# Mutating a nanobody against a Rickettsiaceae endonuclease

The target, an endonuclease from Rickettsiaceae: MTFFVSCKFMKQPIVYIVTNKKNGILYTGVTSNLIKRVYQHKNDIIRGFSKKYNCKILVFYEIHETMNSVINREKQIKAGSRDKKIKLIEQTNINWDDLYNEIIL

The starting nanobody, numbered sequentially rather than by an antibody scheme: EVQLVESGGGLVQPGGSLRLSCAASGFNFSIYHMSWVRQAPGKGLEWVADIGPSGKRIYYVDSVKGRFTISRDNAKKSLYLQMNSLRAEDTAVYYCARAKIPSPSTDGIDHRGQGTLVTVSS

Predicted starting complex, target first:
Amino acid sequence: MTFFVSCKFMKQPIVYIVTNKKNGILYTGVTSNLIKRVYQHKNDIIRGFSKKYNCKILVFYEIHETMNSVINREKQIKAGSRDKKIKLIEQTNINWDDLYNEIIL
Amino acid sequence: EVQLVESGGGLVQPGGSLRLSCAASGFNFSIYHMSWVRQAPGKGLEWVADIGPSGKRIYYVDSVKGRFTISRDNAKKSLYLQMNSLRAEDTAVYYCARAKIPSPSTDGIDHRGQGTLVTVSS
Repeated sequence: MTFFVSCKFMKQPIVYIVTNKKNGILYTGVTSNLIKRVYQHKNDIIRGFSKKYNCKILVFYEIHETMNSVINREKQIKAGSRDKKIKLIEQTNINWDDLYNEIIL
Repeated sequence: EVQLVESGGGLVQPGGSLRLSCAASGFNFSIYHMSWVRQAPGKGLEWVADIGPSGKRIYYVDSVKGRFTISRDNAKKSLYLQMNSLRAEDTAVYYCARAKIPSPSTDGIDHRGQGTLVTVSS
């Protein structure tokens, strides 16, 4: 098995949005491991609002360098209107494609 | 420290081809959208192309579609731009750029390299 030599694991603070369908219910979250977190959404491991409304489609993410930056951004996004969240999604993902397959490969 | 180092620029005649390369270091290359942007003499920064982490989502500005091909090699932490059928209006400094937001624009760019000059002239 080939292993990392001099490789550093970098935790990457990420704010993301999952939904149940195009123009559906939106859930905003923060994670340091996007792949694991979306896997947990898709497999009903995350309890609460996103599980209740079946939010499993990754439609937006934004990568940050620090926890302070991503926490502030999450608050900003959560405080915004639904229209602002839709604009944020559609600026980069007009078709609301599931971005999960893009990040797992 | 995030580093992006472009190479492969030069002087080429109209209709010619060039391949630009970008070596990335100091960050997790495989999770970022990567872009090429350019700046023509006396002009602002123009987004040219973007490629997602897996290579599945690729975007081009209309003026280069069919002529330019963006690609990446995550194992080598490298980004490429194959430029064919070059025109005088493609003359610019080309920058390798990292995007914190996957966007076909310059809005999501948080780092860029020093650039490599492409001159298309008779």

Every structure and binding outcome here is a prediction from a modeled interface, not a measurement.

## Round 1: P53R/K100Q/I101E

Is the P53R/K100Q/I101E variant a poorer binder than the starting design? Yes, it is predicted to be far poorer.

Originally, the binder's Pro53 in CDR2 rests on target Glu102. In CDR3, Lys100 shares a backbone-to-backbone hydrogen bond with target Ile63, and Ile101 lies against target Glu62. The variant cannot be placed confidently. A glutamate beside Glu62 may cause repulsion, but any of the three mutations could be responsible. The starting design remains the current lead.

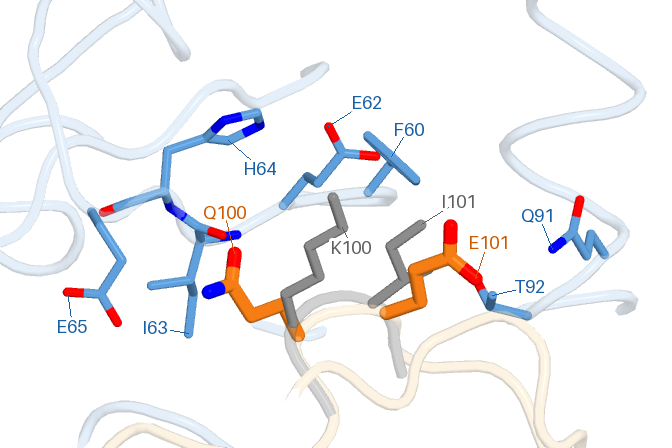
I101E and K100Q are laid onto the earlier pose, with old side chains gray, new ones orange, and target residues including Glu62 and Ile63 blue. Each close-up shows one of several predicted models, with close polar atoms joined by dashes; only those that persist from model to model count as bonds in the text.

## Round 2: Y32N

Would the Y32N variant bind less well than the current lead? Yes, much less well in the prediction.

The binder's Tyr32, in CDR1, hydrogen-bonds to target Gln12 and leans on target Ile63. With asparagine, no reliable binding arrangement emerges. This side chain can form hydrogen bonds, but probably lacks the reach and surface to replace tyrosine.

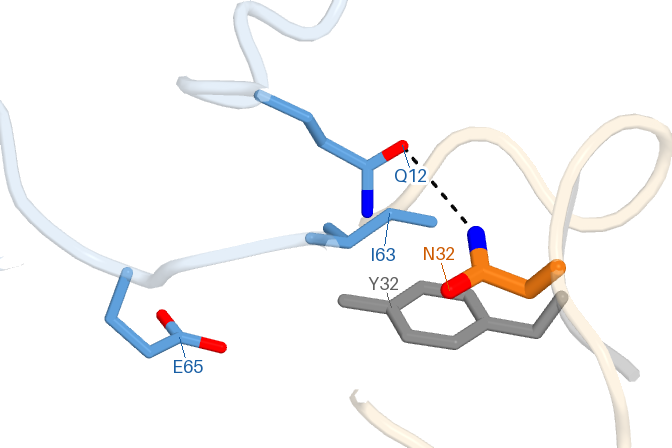
Y32N is shown with target Gln12, Ile63 and Glu65.

## Round 3: H33Y/K100V/I101A

How does H33Y/K100V/I101A affect this binder? It probably underperforms the current lead by a wide margin.

The binder's His33, in CDR1, hydrogen-bonds to target Glu102, while Lys100 and Ile101 meet the target strand at Ile63 and Glu62. The variant's placement is uncertain. Tyrosine is longer than histidine, valine branches near the backbone, and alanine offers little packing surface, so each could disturb the fit.

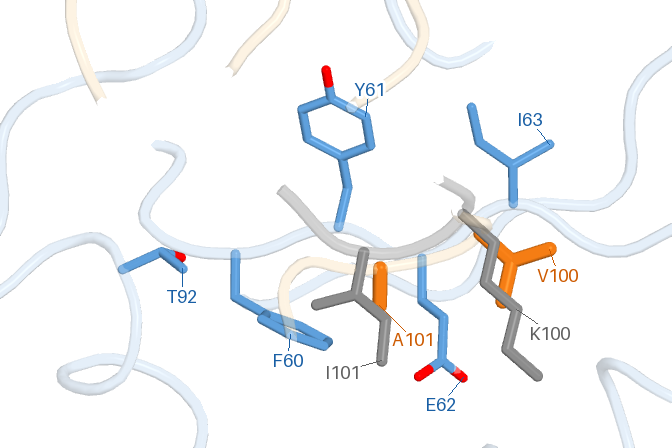
K100V and I101A appear beside target Tyr61, Glu62 and Ile63.

## Round 4: S103M

Where does the S103M variant stand relative to the current lead? Behind it in predicted binding.

The binder's Ser103, in CDR3, only grazes target Gln91 and Thr92, yet methionine here leaves the complex without a dependable model. The slight original contact does not explain this, though the loop may need a small or polar residue.

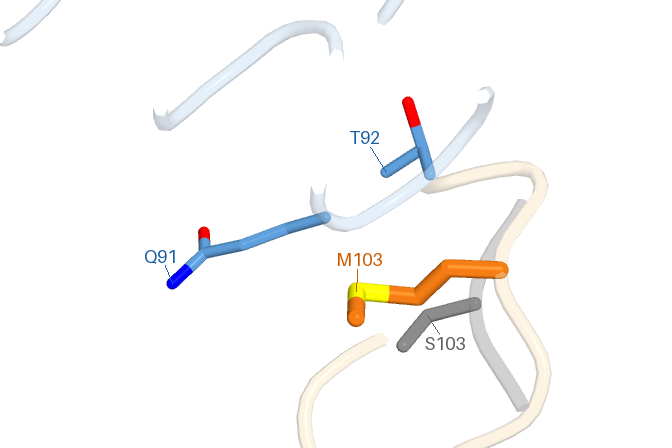
S103M is shown with target Gln91 and Thr92.

## Round 5: N28I/S54P/R57Y

Does the N28I/S54P/R57Y variant bind less or more avidly than the current lead? Far less avidly, as modeled.

The binder's Arg57, in CDR2, forms salt bridges with target Asp97 and Glu102, hydrogen-bonds to the target's Thr92 backbone and lies against its Leu99. Binder Ser54 hydrogen-bonds to the backbone of target Glu102, while Asn28 in CDR1 just brushes target Met10.

The new contacts cannot be assigned with confidence. Tyrosine removes the positive charge and proline removes a hydroxyl, both plausible costs, but the loss of Asn28 could matter too.

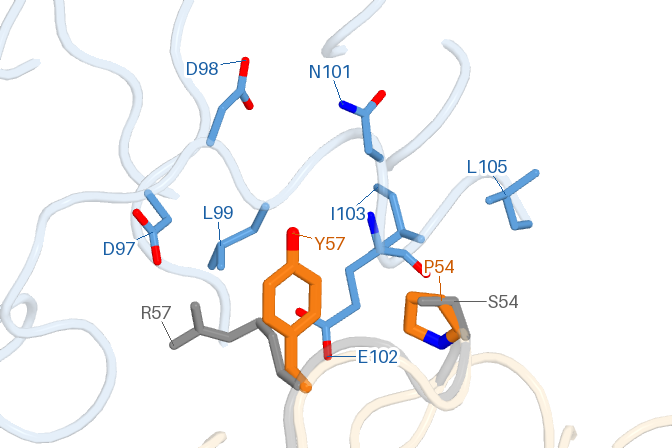
R57Y and S54P are laid onto the earlier pose near target Asp97, Leu99, Glu102 and Leu105.

## Round 6: Y32V/P53Y/R57V

What does Y32V/P53Y/R57V do to binding? It greatly weakens predicted binding.

Valines cannot reproduce binder Tyr32's hydrogen bond to target Gln12 or binder Arg57's salt bridges. A bulky tyrosine also replaces the compact proline against target Glu102. No convincing complex results, and the three effects cannot be separated.

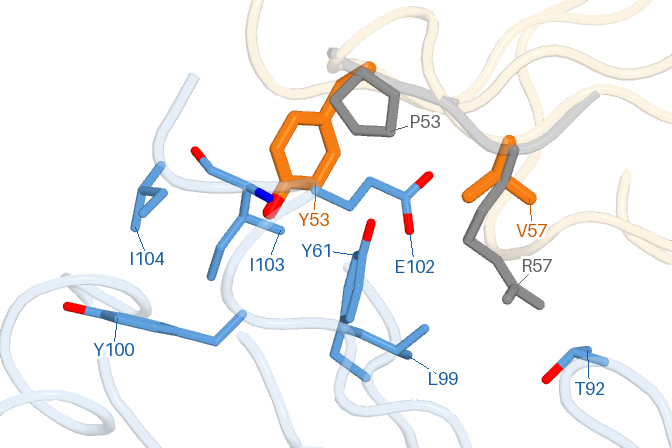
R57V and P53Y are laid onto the earlier pose near target Thr92, Leu99 and Glu102.

## Round 7: G52L

Is the G52L variant a poorer binder than the current lead? Yes, it is computed to be much poorer.

The binder's Gly52, in CDR2, hardly meets target Glu102, and the leucine variant has no trustworthy placement. Glycine fits tight spaces and unusual backbone angles, so leucine may crowd its neighbors or reshape the loop.

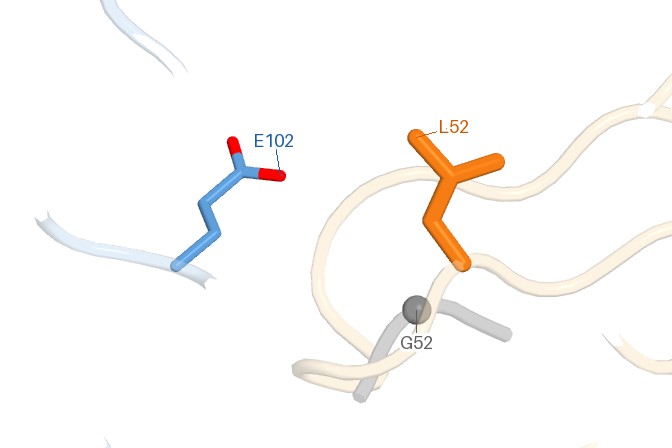
G52L appears beside target Glu102.

## Round 8: Y32F

Would the Y32F variant bind less well than the current lead? Yes, it is expected to bind far less well.

Phenylalanine keeps the ring that meets target Ile63 and lacks only the hydroxyl, yet the binding arrangement becomes uncertain. Together with Y32N, this suggests that the position needs a polar group held at tyrosine's length, perhaps to reach target Gln12.

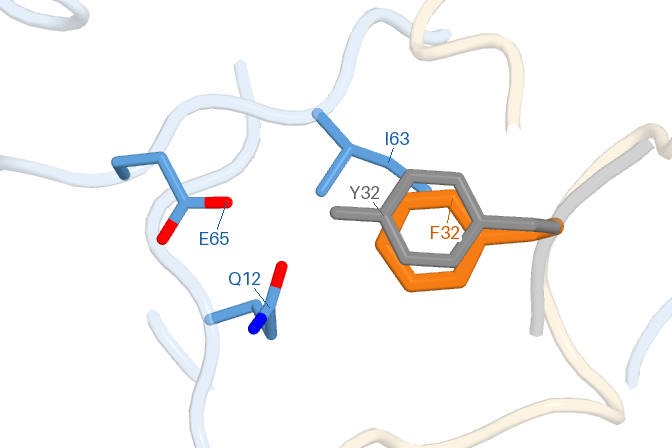
Y32F is shown with target Gln12, Ile63 and Glu65.

## Round 9: H33Y/K100V/I101G

How does H33Y/K100V/I101G affect this binder? It probably falls far short of the current lead.

This repeats round 3 with glycine at binder position 101, leaving no side chain to meet target Glu62. Again the complex cannot be modeled reliably. Both variants share H33Y/K100V, so neither isolates the role of position 101.

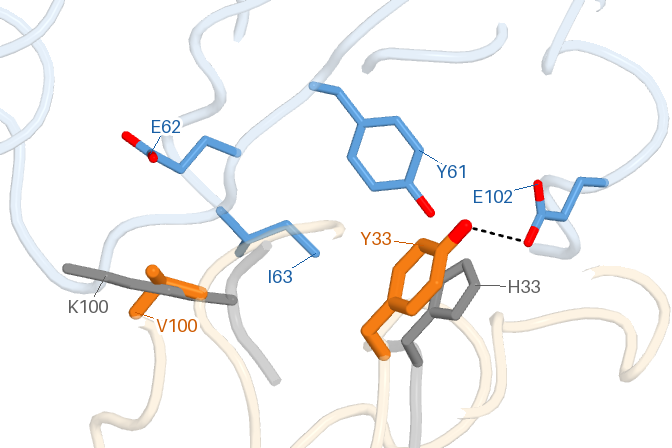
K100V and H33Y appear with target Tyr61, Glu62, Ile63 and Glu102.

## Round 10: Y32L/P53I/S103L

Where does the Y32L/P53I/S103L variant stand relative to the current lead? Far behind in computed binding.

Branched hydrophobic side chains replace binder residues facing target Gln12, Glu102 and Gln91, and their contacts remain unresolved. They may suit these polar neighbors poorly. The single mutations of Tyr32 suggest that losing it could be enough.

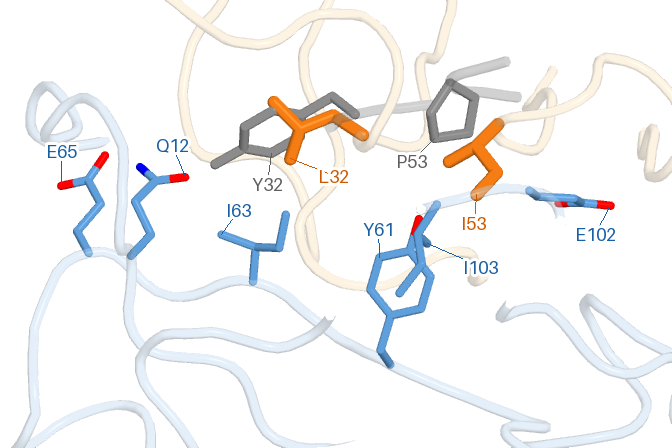
P53I and Y32L are shown with target Gln12, Ile63 and Glu102.

## Round 11: Y32I/S54A/R98K

Does the Y32I/S54A/R98K variant bind less or more avidly than the current lead? Much less avidly, by prediction.

The binder loses the hydrogen-bonding hydroxyls of Tyr32 and Ser54. Its Arg98, in CDR3, forms a salt bridge with target Glu65, and lysine keeps that charge with a different geometry. With no secure placement and Tyr32 also gone, lysine cannot be judged separately.

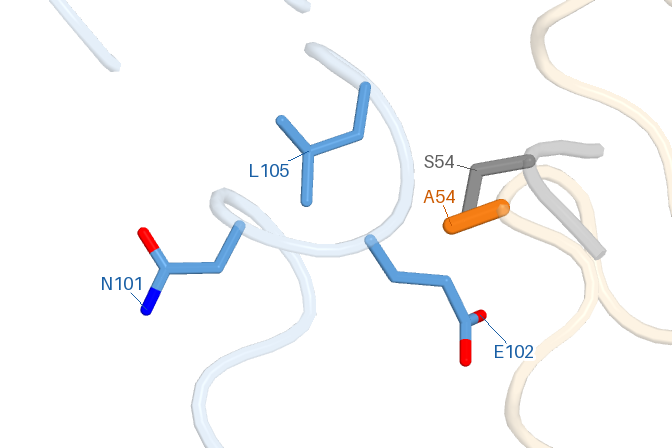
S54A appears beside target Asn101, Glu102 and Leu105.

## Round 12: I101T

What does I101T do to binding? It strengthens predicted binding.

In CDR3, the binder's Thr101 retains isoleucine's contact with target Glu62 and also meets target Phe60. Nearby, binder Pro104 settles against target Thr92. Threonine keeps a branched shape but is smaller and more polar, which may suit this partly charged strand. The I101T variant becomes the current lead.

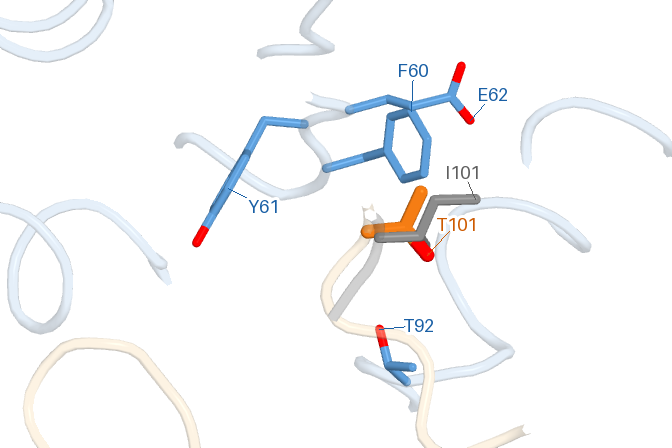
I101T is shown with target Phe60, Tyr61, Glu62 and Thr92.

## Round 13: H111R

Is the H111R variant a poorer binder than the current lead? No, it is predicted to be about equivalent.

The binder's His111, in CDR3, has no consistent target contact, whereas arginine forms a salt bridge with target Glu65. Binder His33 and Ser54 also gain contacts with target Glu102. The cost of drawing charged groups out of water may offset these additions. The current lead keeps His111.

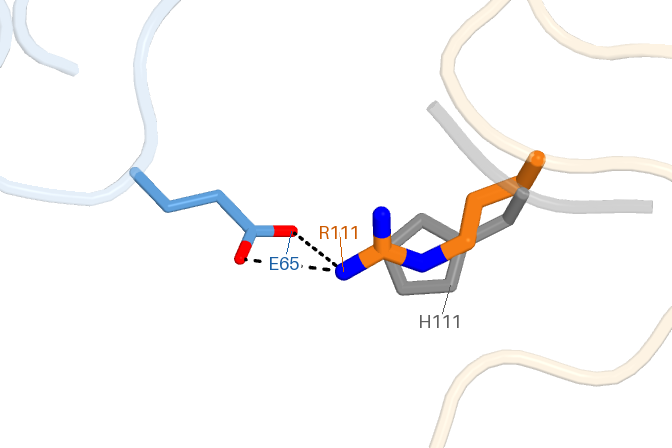
H111R appears beside target Glu65.

## Round 14: A99L/P102M/H111R

Would the A99L/P102M/H111R variant bind less well than the current lead? No, it is expected to bind better.

All three mutations lie in CDR3. Binder position 99 makes no lasting target contact before or after. Binder Pro102 touches target Tyr61 and hydrogen-bonds through its backbone to target Thr92, whereas Met102 simply rests against Thr92. Arg111 again pairs with target Glu65.

Elsewhere, binder His33 gains packing with target Tyr61, while Lys100 and Pro104 lose theirs with target Glu62 and Thr92. H111R alone is neutral, which suggests a role for A99L, P102M or the combination. All three join I101T in the current lead.

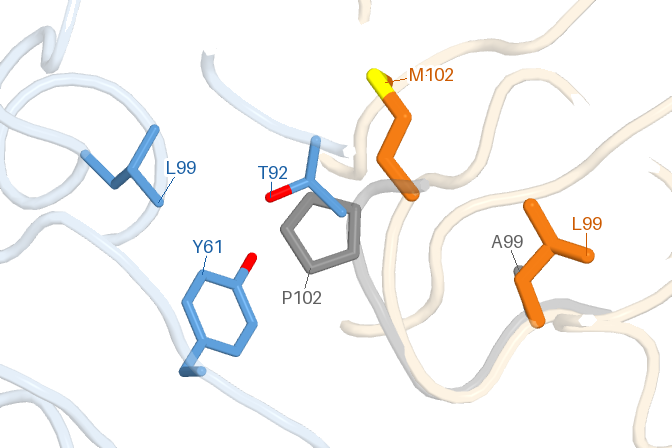
P102M and A99L are shown with the target's Tyr61, Thr92 and Leu99.

## Round 15: K56R

How does K56R affect this binder? It probably matches the current lead.

The binder's Lys56, in CDR2, lies against target Leu105. Arginine preserves that contact and the charge, adding a hydrogen bond to the backbone of target Asn101. That bond may merely replace one to water. The mutation is not carried forward.

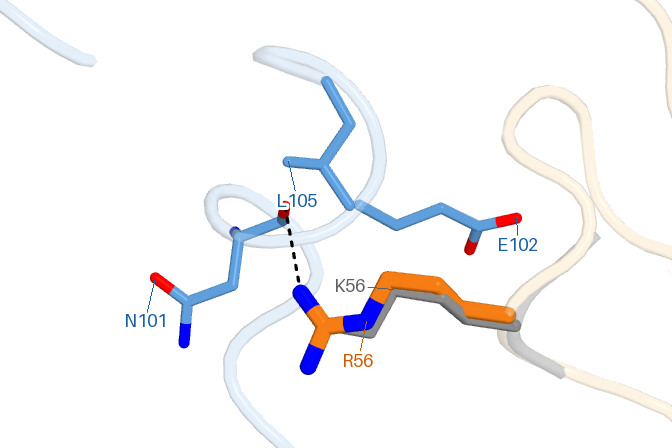
K56R appears with target Asn101, Glu102 and Leu105.

## Round 16: N28T

Where does the N28T variant stand relative to the current lead? Far behind in modeled binding.

At this CDR1 position, asparagine and threonine both merely skim target Lys8, so the contacts do not explain the drop. The binder's Asn28 may help to shape its loop, and it stays.

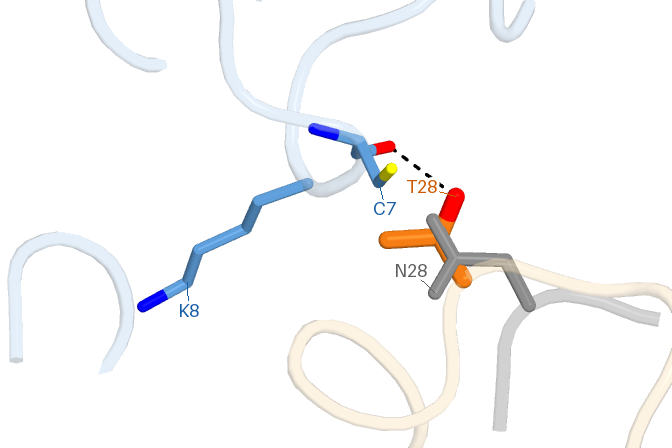
N28T is shown with target Cys7 and Lys8.

## Round 17: P104R

Does the P104R variant bind less or more avidly than the current lead? More avidly, according to the prediction.

The binder's Pro104, in CDR3, scarcely reaches target Gln91, but arginine hydrogen-bonds to that residue's backbone. The backbone of binder Met102 also gains a hydrogen bond to target Thr92. Arginine's reach, release from proline's rigidity, or both may help. P104R joins the current lead.

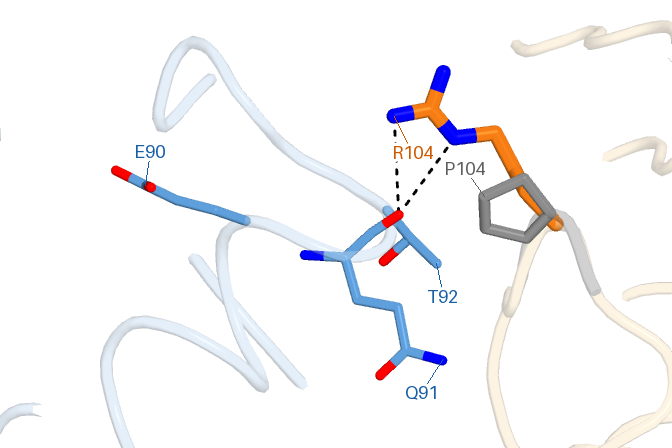
P104R appears beside target Glu90, Gln91 and Thr92.

## Round 18: N28L/S30Q/R104T

What does N28L/S30Q/R104T do to binding? It sharply weakens predicted binding.

In the current lead, binder Asn28 and Arg104 hydrogen-bond to the target backbone at Lys8 and Gln91, and both bonds disappear. In CDR1, Ser30 only brushes target Lys8, whereas Gln30 bonds to the backbone of target Ile103.

The binder shifts, its Ile31 leaving target Lys8, Phe9 and Gln12 for Tyr61 and Ile103. The new contacts apparently do not repay the losses, and none of these mutations is kept.

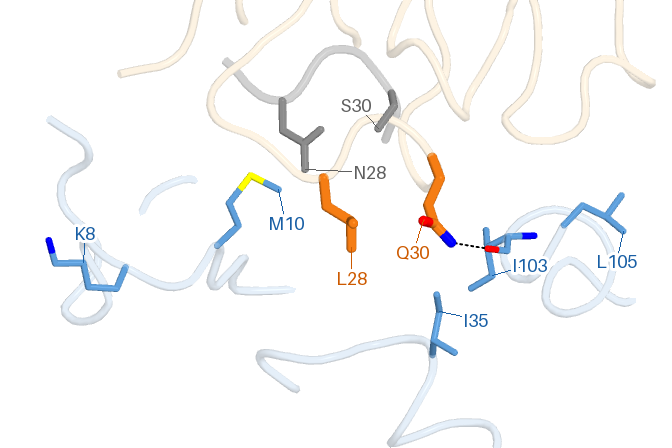
S30Q and N28L are shown with target Lys8, Met10 and Ile103.

## What this target wants from a binder

The best design carries A99L/I101T/P102M/P104R/H111R: EVQLVESGGGLVQPGGSLRLSCAASGFNFSIYHMSWVRQAPGKGLEWVADIGPSGKRIYYVDSVKGRFTISRDNAKKSLYLQMNSLRAEDTAVYYCARLKTMSRSTDGIDRRGQGTLVTVSS

It is predicted to bind far better than the starting design, with moderate confidence in its modeled interface.

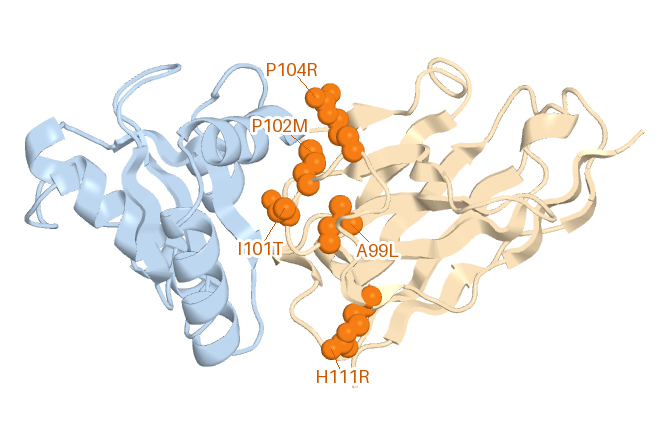
The whole final complex shows the target in pale blue, the binder in pale orange and the mutated side chains as orange spheres.

The predictions favor a CDR3 that follows the target strand from Phe60 to Ile63, using the backbone of binder Lys100 and a small, polar Thr101. Binder Arg98 and Arg111 supply positive charge at target Glu65, and Arg104 reaches the backbone of target Gln91. Binder Leu99, Met102 and Arg111 show a benefit only as a group.

In CDR1, they favor keeping Asn28 near target Lys8, hydrophobic Ile31 against target Phe9 and Ile63, and His33 against target Tyr61. Tyr32 tolerates none of the replacements tried, although its final modeled role is packing against target Ile63. In CDR2, they favor compact residues at positions 52 to 54, lysine or arginine at 56, and positively charged Arg57 facing target Asp97 and Glu102.

They disfavor bulky hydrophobic residues at binder positions 52 and 103, and replacing Asn28 or Tyr32 even with similar side chains. A residue that makes little contact with this target is not necessarily free to change.